# Substitutions in a minibinder against tRNA-specific adenosine deaminase

The target was tRNA-specific adenosine deaminase from Pseudomonadota.

Target sequence: MPKSDGFMDAALTEARLAAAQGEVPVGAVLVMDGQIIARSGNLTRTKNDVTAHAEIAVIRAAAGVLGQERLSGADLYVTLEPCTMCAAAISFARIRRLYYGAGDPKGGAVENGVRFFAQPSCHHAPDVYSGLGEREAADILTGFFRSRRD

Starting binder sequence: DAGLFDRMSADEAVDLIAERFHEAMGDDPRAAELAARYRDEFAQFLRENPGSEKAILIALSALYDHRDASEEELRRVLREGLEESRRRRR

Structure prediction before any mutation:
């Protein structure tokens, strides 16, 4: 069974696959009972859907495969700090633990920005762990954006 | 509530889980192959343990993690995954 480092490694793999497809290289995996039950990278360009972030994709896929809307007891690993939209989805899905890699001072909403889980309107907050695989996550993002400069 | 699978035969439930797992694993054909390979074992387990669709998913996920292993190892993973699910709190 992979340890928690292995789950972030799987999320980093999804980020690299997303980069190869021309997506912003963010990857996520959803873990239940020690097993990955959904994995995805960012799909906004592929699906022409601004909401198709890696976190949303794995939440939707996991709910579908479990046949239920709530993912109580699930852990989410994502390579970049969730934005406000994804933080809200994580809360609605009742995610138990959130692990993220690189912080996002501009778009993040967990430790940065609105800090969604600290807001009165947030009725469920996961336990949050940051910095797992942070350097590799940041390097993937930096390399992607540098390669696309005019 | 938990009713998605309640109106299905064991075989139908396993097939739906396999389809959704394939999608959840990024359409990796090896996810579909593993689900098909052990379909009968999953269906029999579900007949013997009604309402245990989550156990099928967890065992399938463990098989997928070991997808490059030998058939002997895959059957051990299957057996252990289903046994662990029975031991977990319900």
């Amino acid at each position: 069974m992979p340890k928690s480092d292995g789950f972030m490694d799987a999320a980093l793999t999804e980020a690299r696959l997303a980069a190869a497809q021309g997506e912003v290289p963010v990857g996520a995996v959803l873990v239940m009972d020690g097993q990955i039950i959904a994995r995805s990278g960012n799909l906004t360009r592929t699906k022409n859907d601004v909401t198709a972030h890696a976190e949303i994709a794995v939440i939707r896929a996991a709910a579908g495969v479990l046949g239920q809307e709530r993912l109580s007891g699930a852990d989410l690993y994502v390579t970049l700090e969730p934005c406000t939209m994804c933080a809200a989805a994580i809360s609605f899905a009742r995610i138990r633990r959130l692990y993220y890699g690189a912080g996002d001072p501009k778009g993040g909403a967990v430790e940065n920005g609105v800090r969604f889980f600290a807001q009165p309107s947030c009725h469920h907050a996961p336990d949050v762990y940051s910095g797992l695989g942070e350097r590799e996550a940041a390097d993937i993002l930096t390399g992607f954006f540098r390669s696309r400069r005019d | 509530d938990a009713g998605l699978f309640d109106r299905m035969s064991a075989d139908e439930a396993v097939d739906l889980i396999a389809e959704r797992f394939h999608e959840a694993m990024g359409d990796d054909p090896r996810a579909a192959e593993l689900a098909a390979r052990y379909r009968d074992e999953f269906a029999q387990f579900l007949r013997e343990n009604p309402g245990s669709e989550k156990a099928i998913l967890i065992a399938l996920s463990a098989l997928y993690d070991h997808r490059d292993a030998s058939e002997e190892e895959l059957r051990r993973v299957l057996r252990e995954g289903l046994e662990e699910s029975r031991r977990r709190r319900r």

Every statement about binding rests on a prediction for the interface, with structures and outcomes alike computed rather than measured.

(1) The first candidate carried A62→S in helix 3 of the binder and was a better predicted binder than the starting design. The backbone of A62 had formed a hydrogen bond with target Q35, whereas S62 only grazed that residue. Elsewhere, binder F5 gained packing against target L66. The local contacts did not explain the improvement, although a small shift in how the binder sat may have contributed. This candidate became the running best.

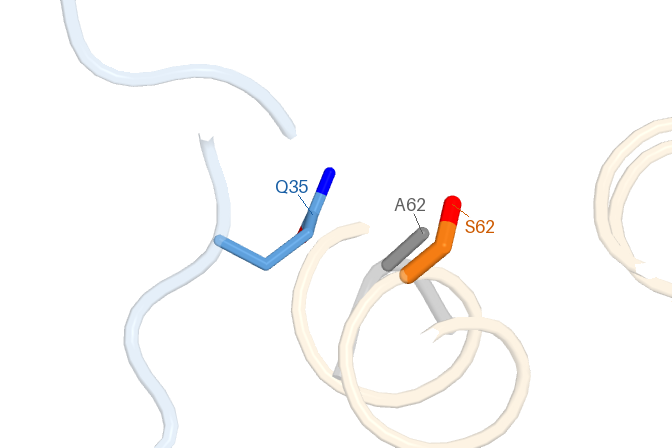
Binder substitution A62→S beside target Q35, with the old side chain in gray, the new one in orange and the target residue in blue. Dashes in these pictures mark polar contacts in a single prediction; the description keeps to bonds found in a majority of the models.

(2) F5→L in the binder's N-terminal loop was combined with I58→W in helix 3, and predicted binding was reduced. F5 had rested against target L66 and G67, but L5 made no lasting contact. W58 kept the isoleucine's contacts with target M32 and Q35 and also reached D33 and L66, while binder S62 gained a hydrogen bond to target Q35. However, binder K54 lost its packing against target M32, and both binder K54 and R88 lost their salt bridges to target D33. The bulky indole may have displaced these charge pairs, though its effect could not be separated from that of the leucine. Neither substitution was kept.

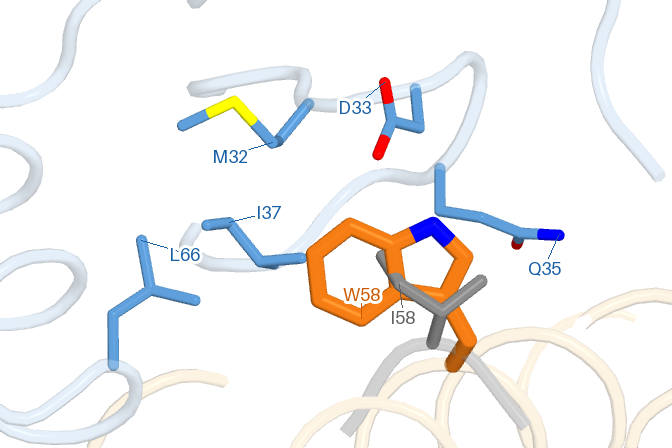
Binder substitution I58→W with target M32, D33, Q35, I37 and L66.

(3) When F5→L was paired with R88→M in helix 4, the modelled interface deteriorated sharply, and the binder could not be placed reliably on the target. In the running best, F5 lay against target L66 and G67, and binder R88 formed a salt bridge with target D33. Removing the aromatic ring and the positive charge together plausibly weakened both regions. The candidate was discarded.

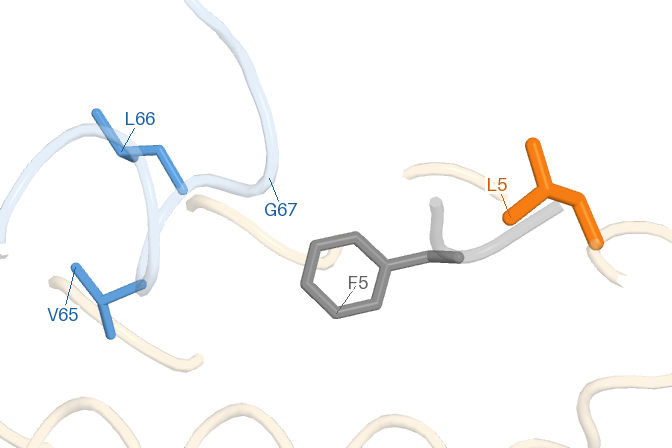
Binder substitution F5→L, overlaid on the earlier design's pose, with target V65, L66 and G67.

(4) D65→S in helix 3 was predicted to be deleterious. The aspartate had made only glancing contact with target M1, P2 and Q35, and the serine brushed Q35 alone. Further away, binder F5 lost its packing against target L66, and binder S61 lost its hydrogen bond to target Q35. The cost therefore seemed to be indirect, and the running best retained D65.

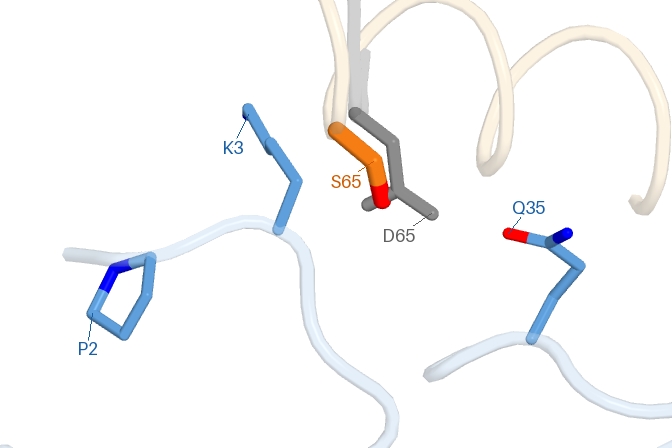
Binder substitution D65→S with target P2, K3 and Q35.

(5) The candidate with M25→N in helix 1 and L57→Y in helix 3 was a far poorer predicted binder, with no dependable bound arrangement. M25 had lain along target strand residues I36, I37, A38 and R39, and binder L57 had covered a hydrophobic patch formed by target I37, V65 and L66. Asparagine is shorter and more polar than methionine, and tyrosine is bulkier than leucine, so either could have spoiled this largely nonpolar fit. Both were dropped.

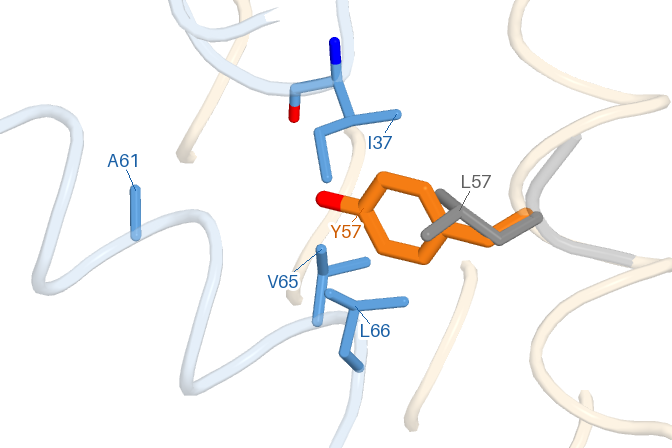
Binder substitution L57→Y, superimposed on the earlier design's pose, with target I37, A61, V65 and L66.

(6) S62→N in helix 3 was expected to reduce affinity greatly. The serine had only just reached target Q35, yet with asparagine the model gave no trustworthy placement of the binder. So light a contact did not account for the size of the effect. Since alanine and serine were both accommodated, the position may have had room only for a small side chain. S62 stayed.

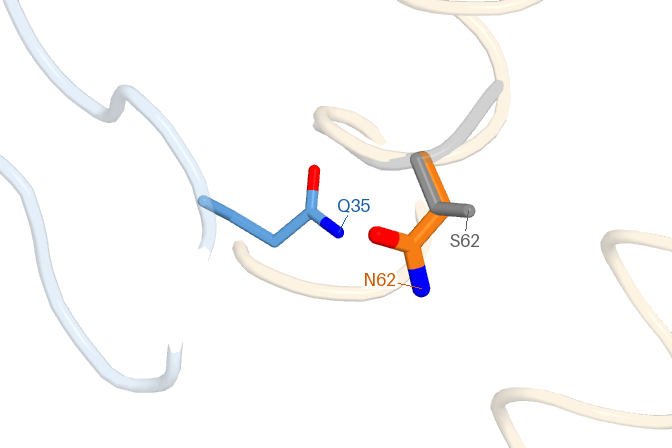
Binder substitution S62→N, placed on the earlier design's pose, with target Q35.

(7) With F5→Y in the N-terminal loop and S61→A in helix 3, the modelled interface improved. Y5 exchanged the phenylalanine's packing against target L66 and G67 for a hydrogen bond to the backbone of target V65. Binder A61 still lay against target Q35 but gave up the serine's hydrogen bonds to that residue and to the backbone of target I36. Those bonds were apparently dispensable, and the tyrosine may have anchored the loop at the end of the target helix, but neither substitution was tested alone. Both entered the running best.

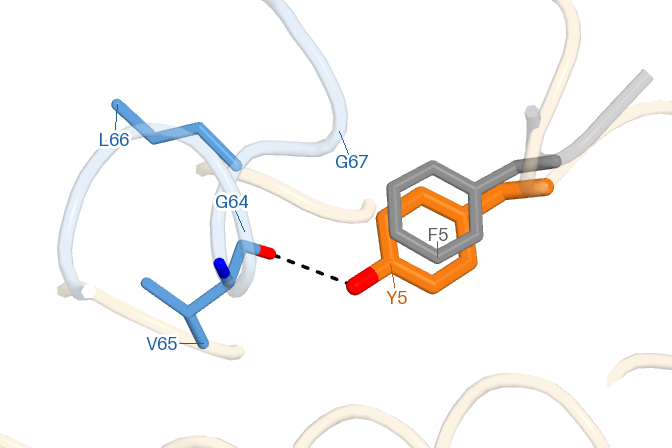
Binder substitution F5→Y with target G64, V65, L66 and G67.

(8) D1→Q at the binder's N-terminus left predicted binding essentially unchanged. D1 had no persistent partner, whereas Q1 lay against target Q68 and E69 and formed a hydrogen bond with the E69 backbone. Chain ends are often mobile, and the cost of ordering this one may have offset the added contacts. The substitution was not carried forward.

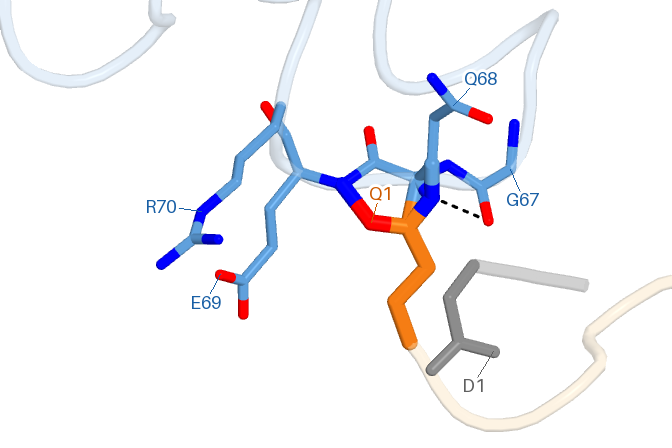
Binder substitution D1→Q with target G67, Q68, E69 and R70.

(9) A24→S in helix 1 was predicted to be beneficial. Like the alanine, S24 sat against target A38 and made a backbone-to-backbone hydrogen bond with target R39. It also formed a new hydrogen bond to the backbone of target I37, although binder M25 lost its packing against that residue. The hydroxyl probably satisfied an exposed polar group on the target strand while adding little enough bulk to keep the backbones close. The candidate became the running best.

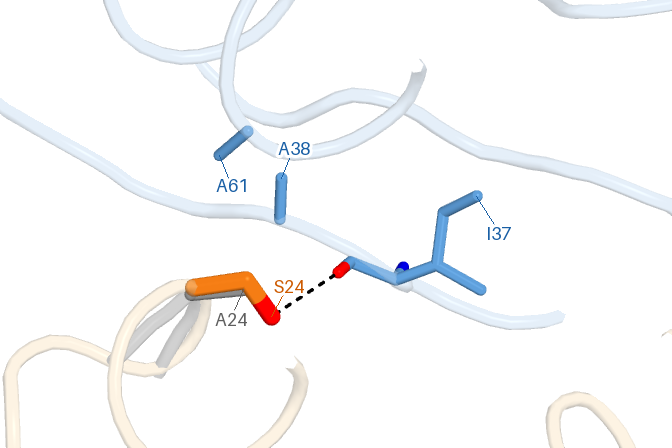
Binder substitution A24→S with target I37, A38 and A61.

(10) G26→Q, in the loop after helix 1, was introduced with L57→I in helix 3, and predicted binding was improved. The glycine had scarcely reached target R39, whereas Q26 formed a hydrogen bond with its backbone and rested against target S40. I57 kept the leucine's contacts with target V65 and L66 but not I37. Binder M25 regained target I37, and binder I58 gained packing against target Q35. Either the longer reach along the strand or the repacking around the β-branched isoleucine could have been responsible. Both substitutions were carried forward.

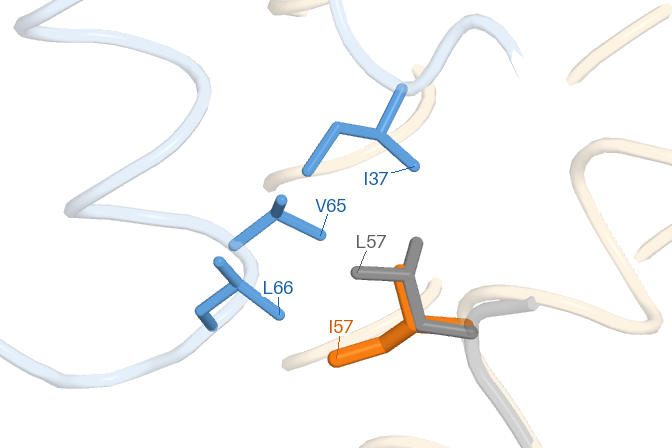
Binder substitution L57→I with target I37, V65 and L66.

(11) Combining S24→Q in helix 1 with K54→R in helix 3 gave a much poorer predicted binder. R54 preserved the lysine's packing against target M32 and its salt bridge to target D33. In contrast, Q24 lost the serine's contacts with target I37, A38 and R39 and lay against target A61 instead. Binder M25 lost target I36 and A38, and binder Q26 lost target S40, although binder Y5 gained packing against target V65, L66 and G67. This pattern suggested that the longer side chain at position 24 pushed helix 1 off the strand. The running best was retained.

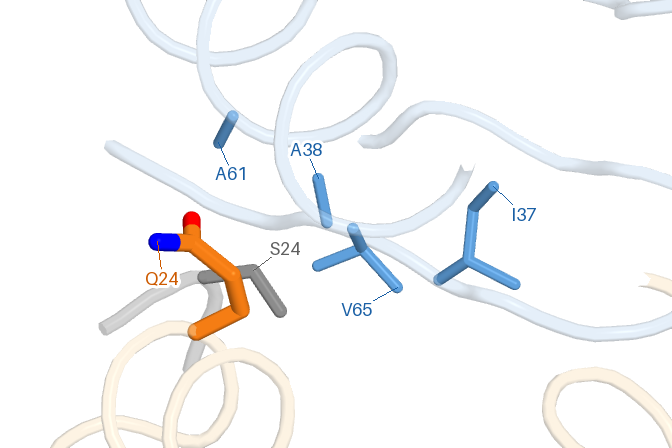
Binder substitution S24→Q with target I37, A38, A61 and V65.

(12) S24→E, made alone, was predicted to be strongly deleterious, and no reliable complex emerged. The serine had fitted closely against target I37, A38 and R39. Glutamate was probably too long for that space and would also have brought a negative charge near backbone carbonyls. It was not adopted.

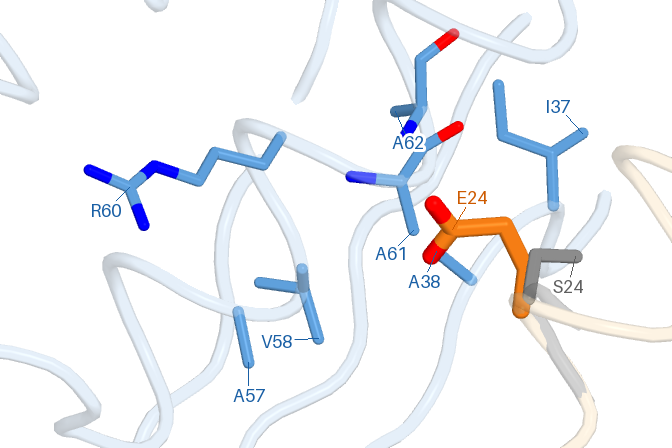
Binder substitution S24→E, overlaid on the earlier design's pose, with target residues including I37, A38, V58 and A61.

(13) After R20→W and F21→Y were made together in helix 1, predicted binding was greatly reduced. W20 still lay against target G64 and V65 but lacked the arginine's hydrogen bond to the G64 backbone. Y21, like the phenylalanine, only skimmed target I36, I37 and V65. Packing was also lost between binder L4 and target G67 and between binder S62 and target Q35. Arginine suits the free carbonyls at the C-terminal end of a helix, so its removal may have mattered, although a poorly accommodated tyrosine hydroxyl could also have contributed. The pair was set aside.

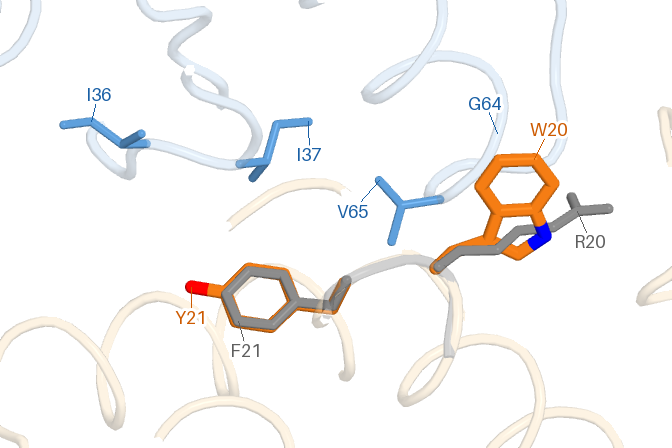
Binder substitutions R20→W and F21→Y with target I36, I37, G64 and V65.

(14) With I58→Q in helix 3, the modelled interface deteriorated markedly. The isoleucine had nestled against target M32, D33 and Q35, and the glutamine replaced that packing with a hydrogen bond to the M32 backbone. Binder K54 lost both its contact with target M32 and its salt bridge to target D33, and binder M25 lost target A38. The new bond apparently could not make up for a nonpolar side chain that may also have supported the neighbouring charge pair. I58 was kept.

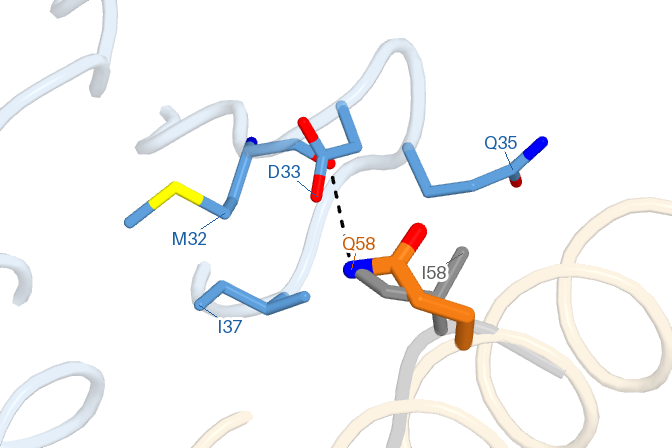
Binder substitution I58→Q with target M32, D33, Q35 and I37.

(15) S24→D in helix 1 and K54→G in helix 3 were together expected to reduce affinity severely, and the binder's position on the target became uncertain. Aspartate put a larger, charged group where the serine had bonded to the target strand. Glycine removed the side chain that had engaged target M32 and D33, and it also tends to destabilize helices. Either change could have caused the decline, and neither was retained.

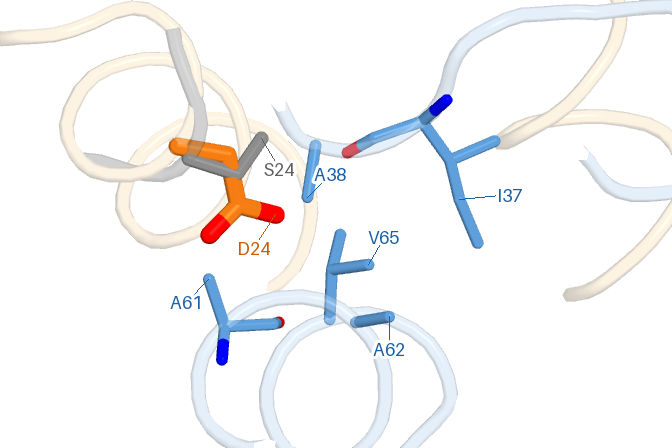
Binder substitution S24→D, superimposed on the earlier design's pose, with target I37, A38, A61, A62 and V65.

(16) The candidate carrying F21→G and M25→A in helix 1 was a far poorer predicted binder. A25 had no stable contact where the methionine had spanned target I36 to R39, and binder G21 kept only a faint contact with target V65. Binder Q26 lost target S40, and a new salt bridge between binder D65 and target R39 did not compensate. Lost packing along the strand was a likely cause, though the glycine may also have loosened the helix. The running best was unchanged.

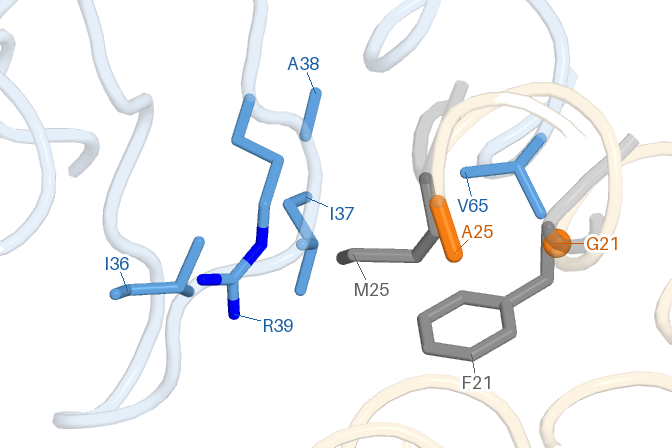
Binder substitutions M25→A and F21→G with target I36, I37, A38, R39 and V65.

(17) L4→Q in the N-terminal loop was predicted to be neutral. Q4 kept the leucine's packing against target G67 and added a backbone-to-backbone hydrogen bond with it, while binder Y5 gained packing against target L66 and G67. As at position 1, extra contacts near the chain end brought no clear benefit, for reasons the contacts did not reveal. The running best kept L4.

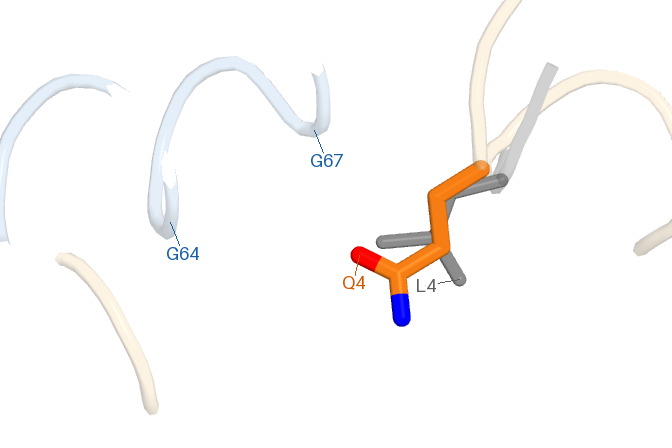
Binder substitution L4→Q with target G64 and G67.

(18) R20→K in helix 1 was paired with I58→K in helix 3, and predicted binding was sharply reduced. K20 preserved the charge and the packing against target G64 and V65, but not the hydrogen bond to the G64 backbone. K58 lay against target D33 alone, losing M32 and Q35. Binder K54 lost its hold on target M32 and D33, as it had in the other candidates lacking I58, and binder S62 lost target Q35. Charge alone seemed unable to replace the fit of the original side chains, although their separate contributions were not resolved. Both substitutions were discarded.

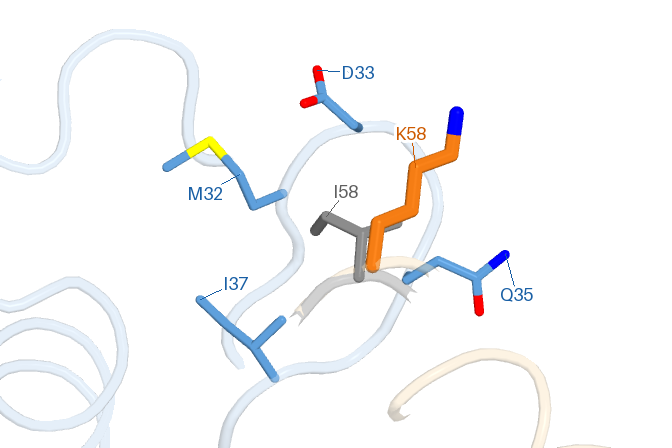
Binder substitution I58→K with target M32, D33, Q35 and I37.

(19) R20→V and S24→W, both in helix 1, were jointly predicted to be highly deleterious, and the model found no convincing binding mode. A valine side chain could not supply the arginine's hydrogen bond to target G64. Tryptophan was probably much too large for the serine's place beside target I37 and A38, in keeping with the other enlargements at position 24. The running best remained as it was.

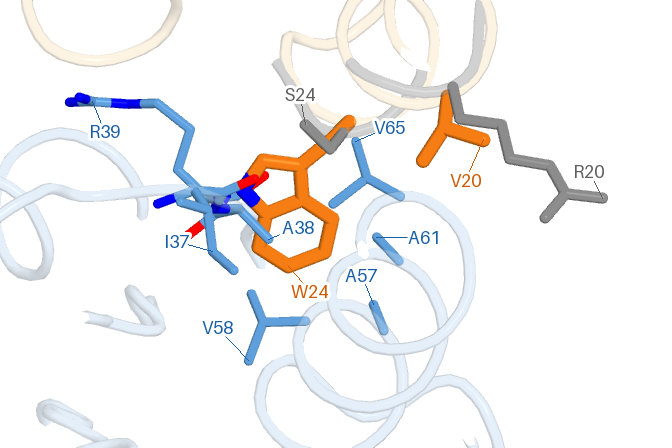
Binder substitutions S24→W and R20→V, placed on the earlier design's pose, with target residues including I37, A38, R39, A61 and V65.

The best design overall was candidate 10, which differed from the start by F5→Y, A24→S, G26→Q, L57→I, S61→A and A62→S. It was a far better predicted binder than the starting design, and its interface was modelled with confidence.

Final binder sequence: DAGLYDRMSADEAVDLIAERFHESMQDDPRAAELAARYRDEFAQFLRENPGSEKAIIIALASLYDHRDASEEELRRVLREGLEESRRRRR

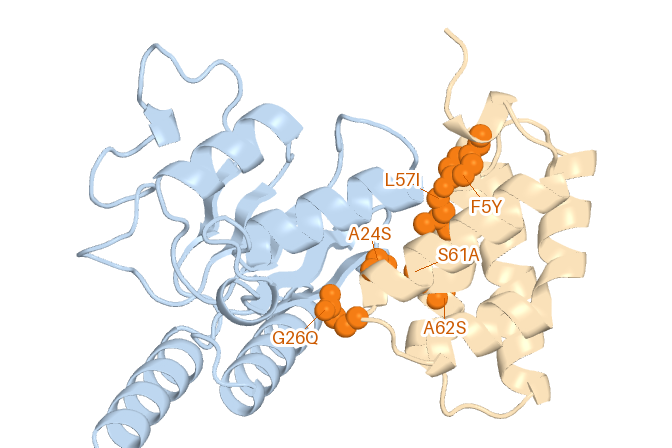
The whole final complex, with the target in pale blue, the binder in pale orange and the side chains that differ from the start as orange spheres.

The predictions favored a binder that lay closely along target strand residues I36 to S40 and formed hydrogen bonds with their backbone. This called for a small residue at binder position 24, with serine preferred to alanine, and apparently a long nonpolar side chain such as methionine at 25. Glutamine at 26 extended the contact. At the end of the target helix, the favored design bonded to the backbone of target G64 and V65 through binder R20 and Y5, and covered target V65 and L66 with an aliphatic residue at binder position 57. Around target M32, D33 and Q35, the predictions favored isoleucine at binder position 58, a salt bridge from position 54 and small residues at 61 and 62. Support for the choices at binder positions 5, 20, 25, 26, 54, 57 and 61 came only from contacts and paired substitutions.

The predictions most clearly disfavored larger or acidic residues at binder position 24, polar or bulky replacements for I58, and asparagine at 62. Candidates that gave up binder R20 or M25 also fared badly, and extra contacts from positions 1 and 4 were not expected to enhance affinity. New hydrogen bonds to the target backbone appeared most useful where they left the close nonpolar packing at the centre of the interface largely intact.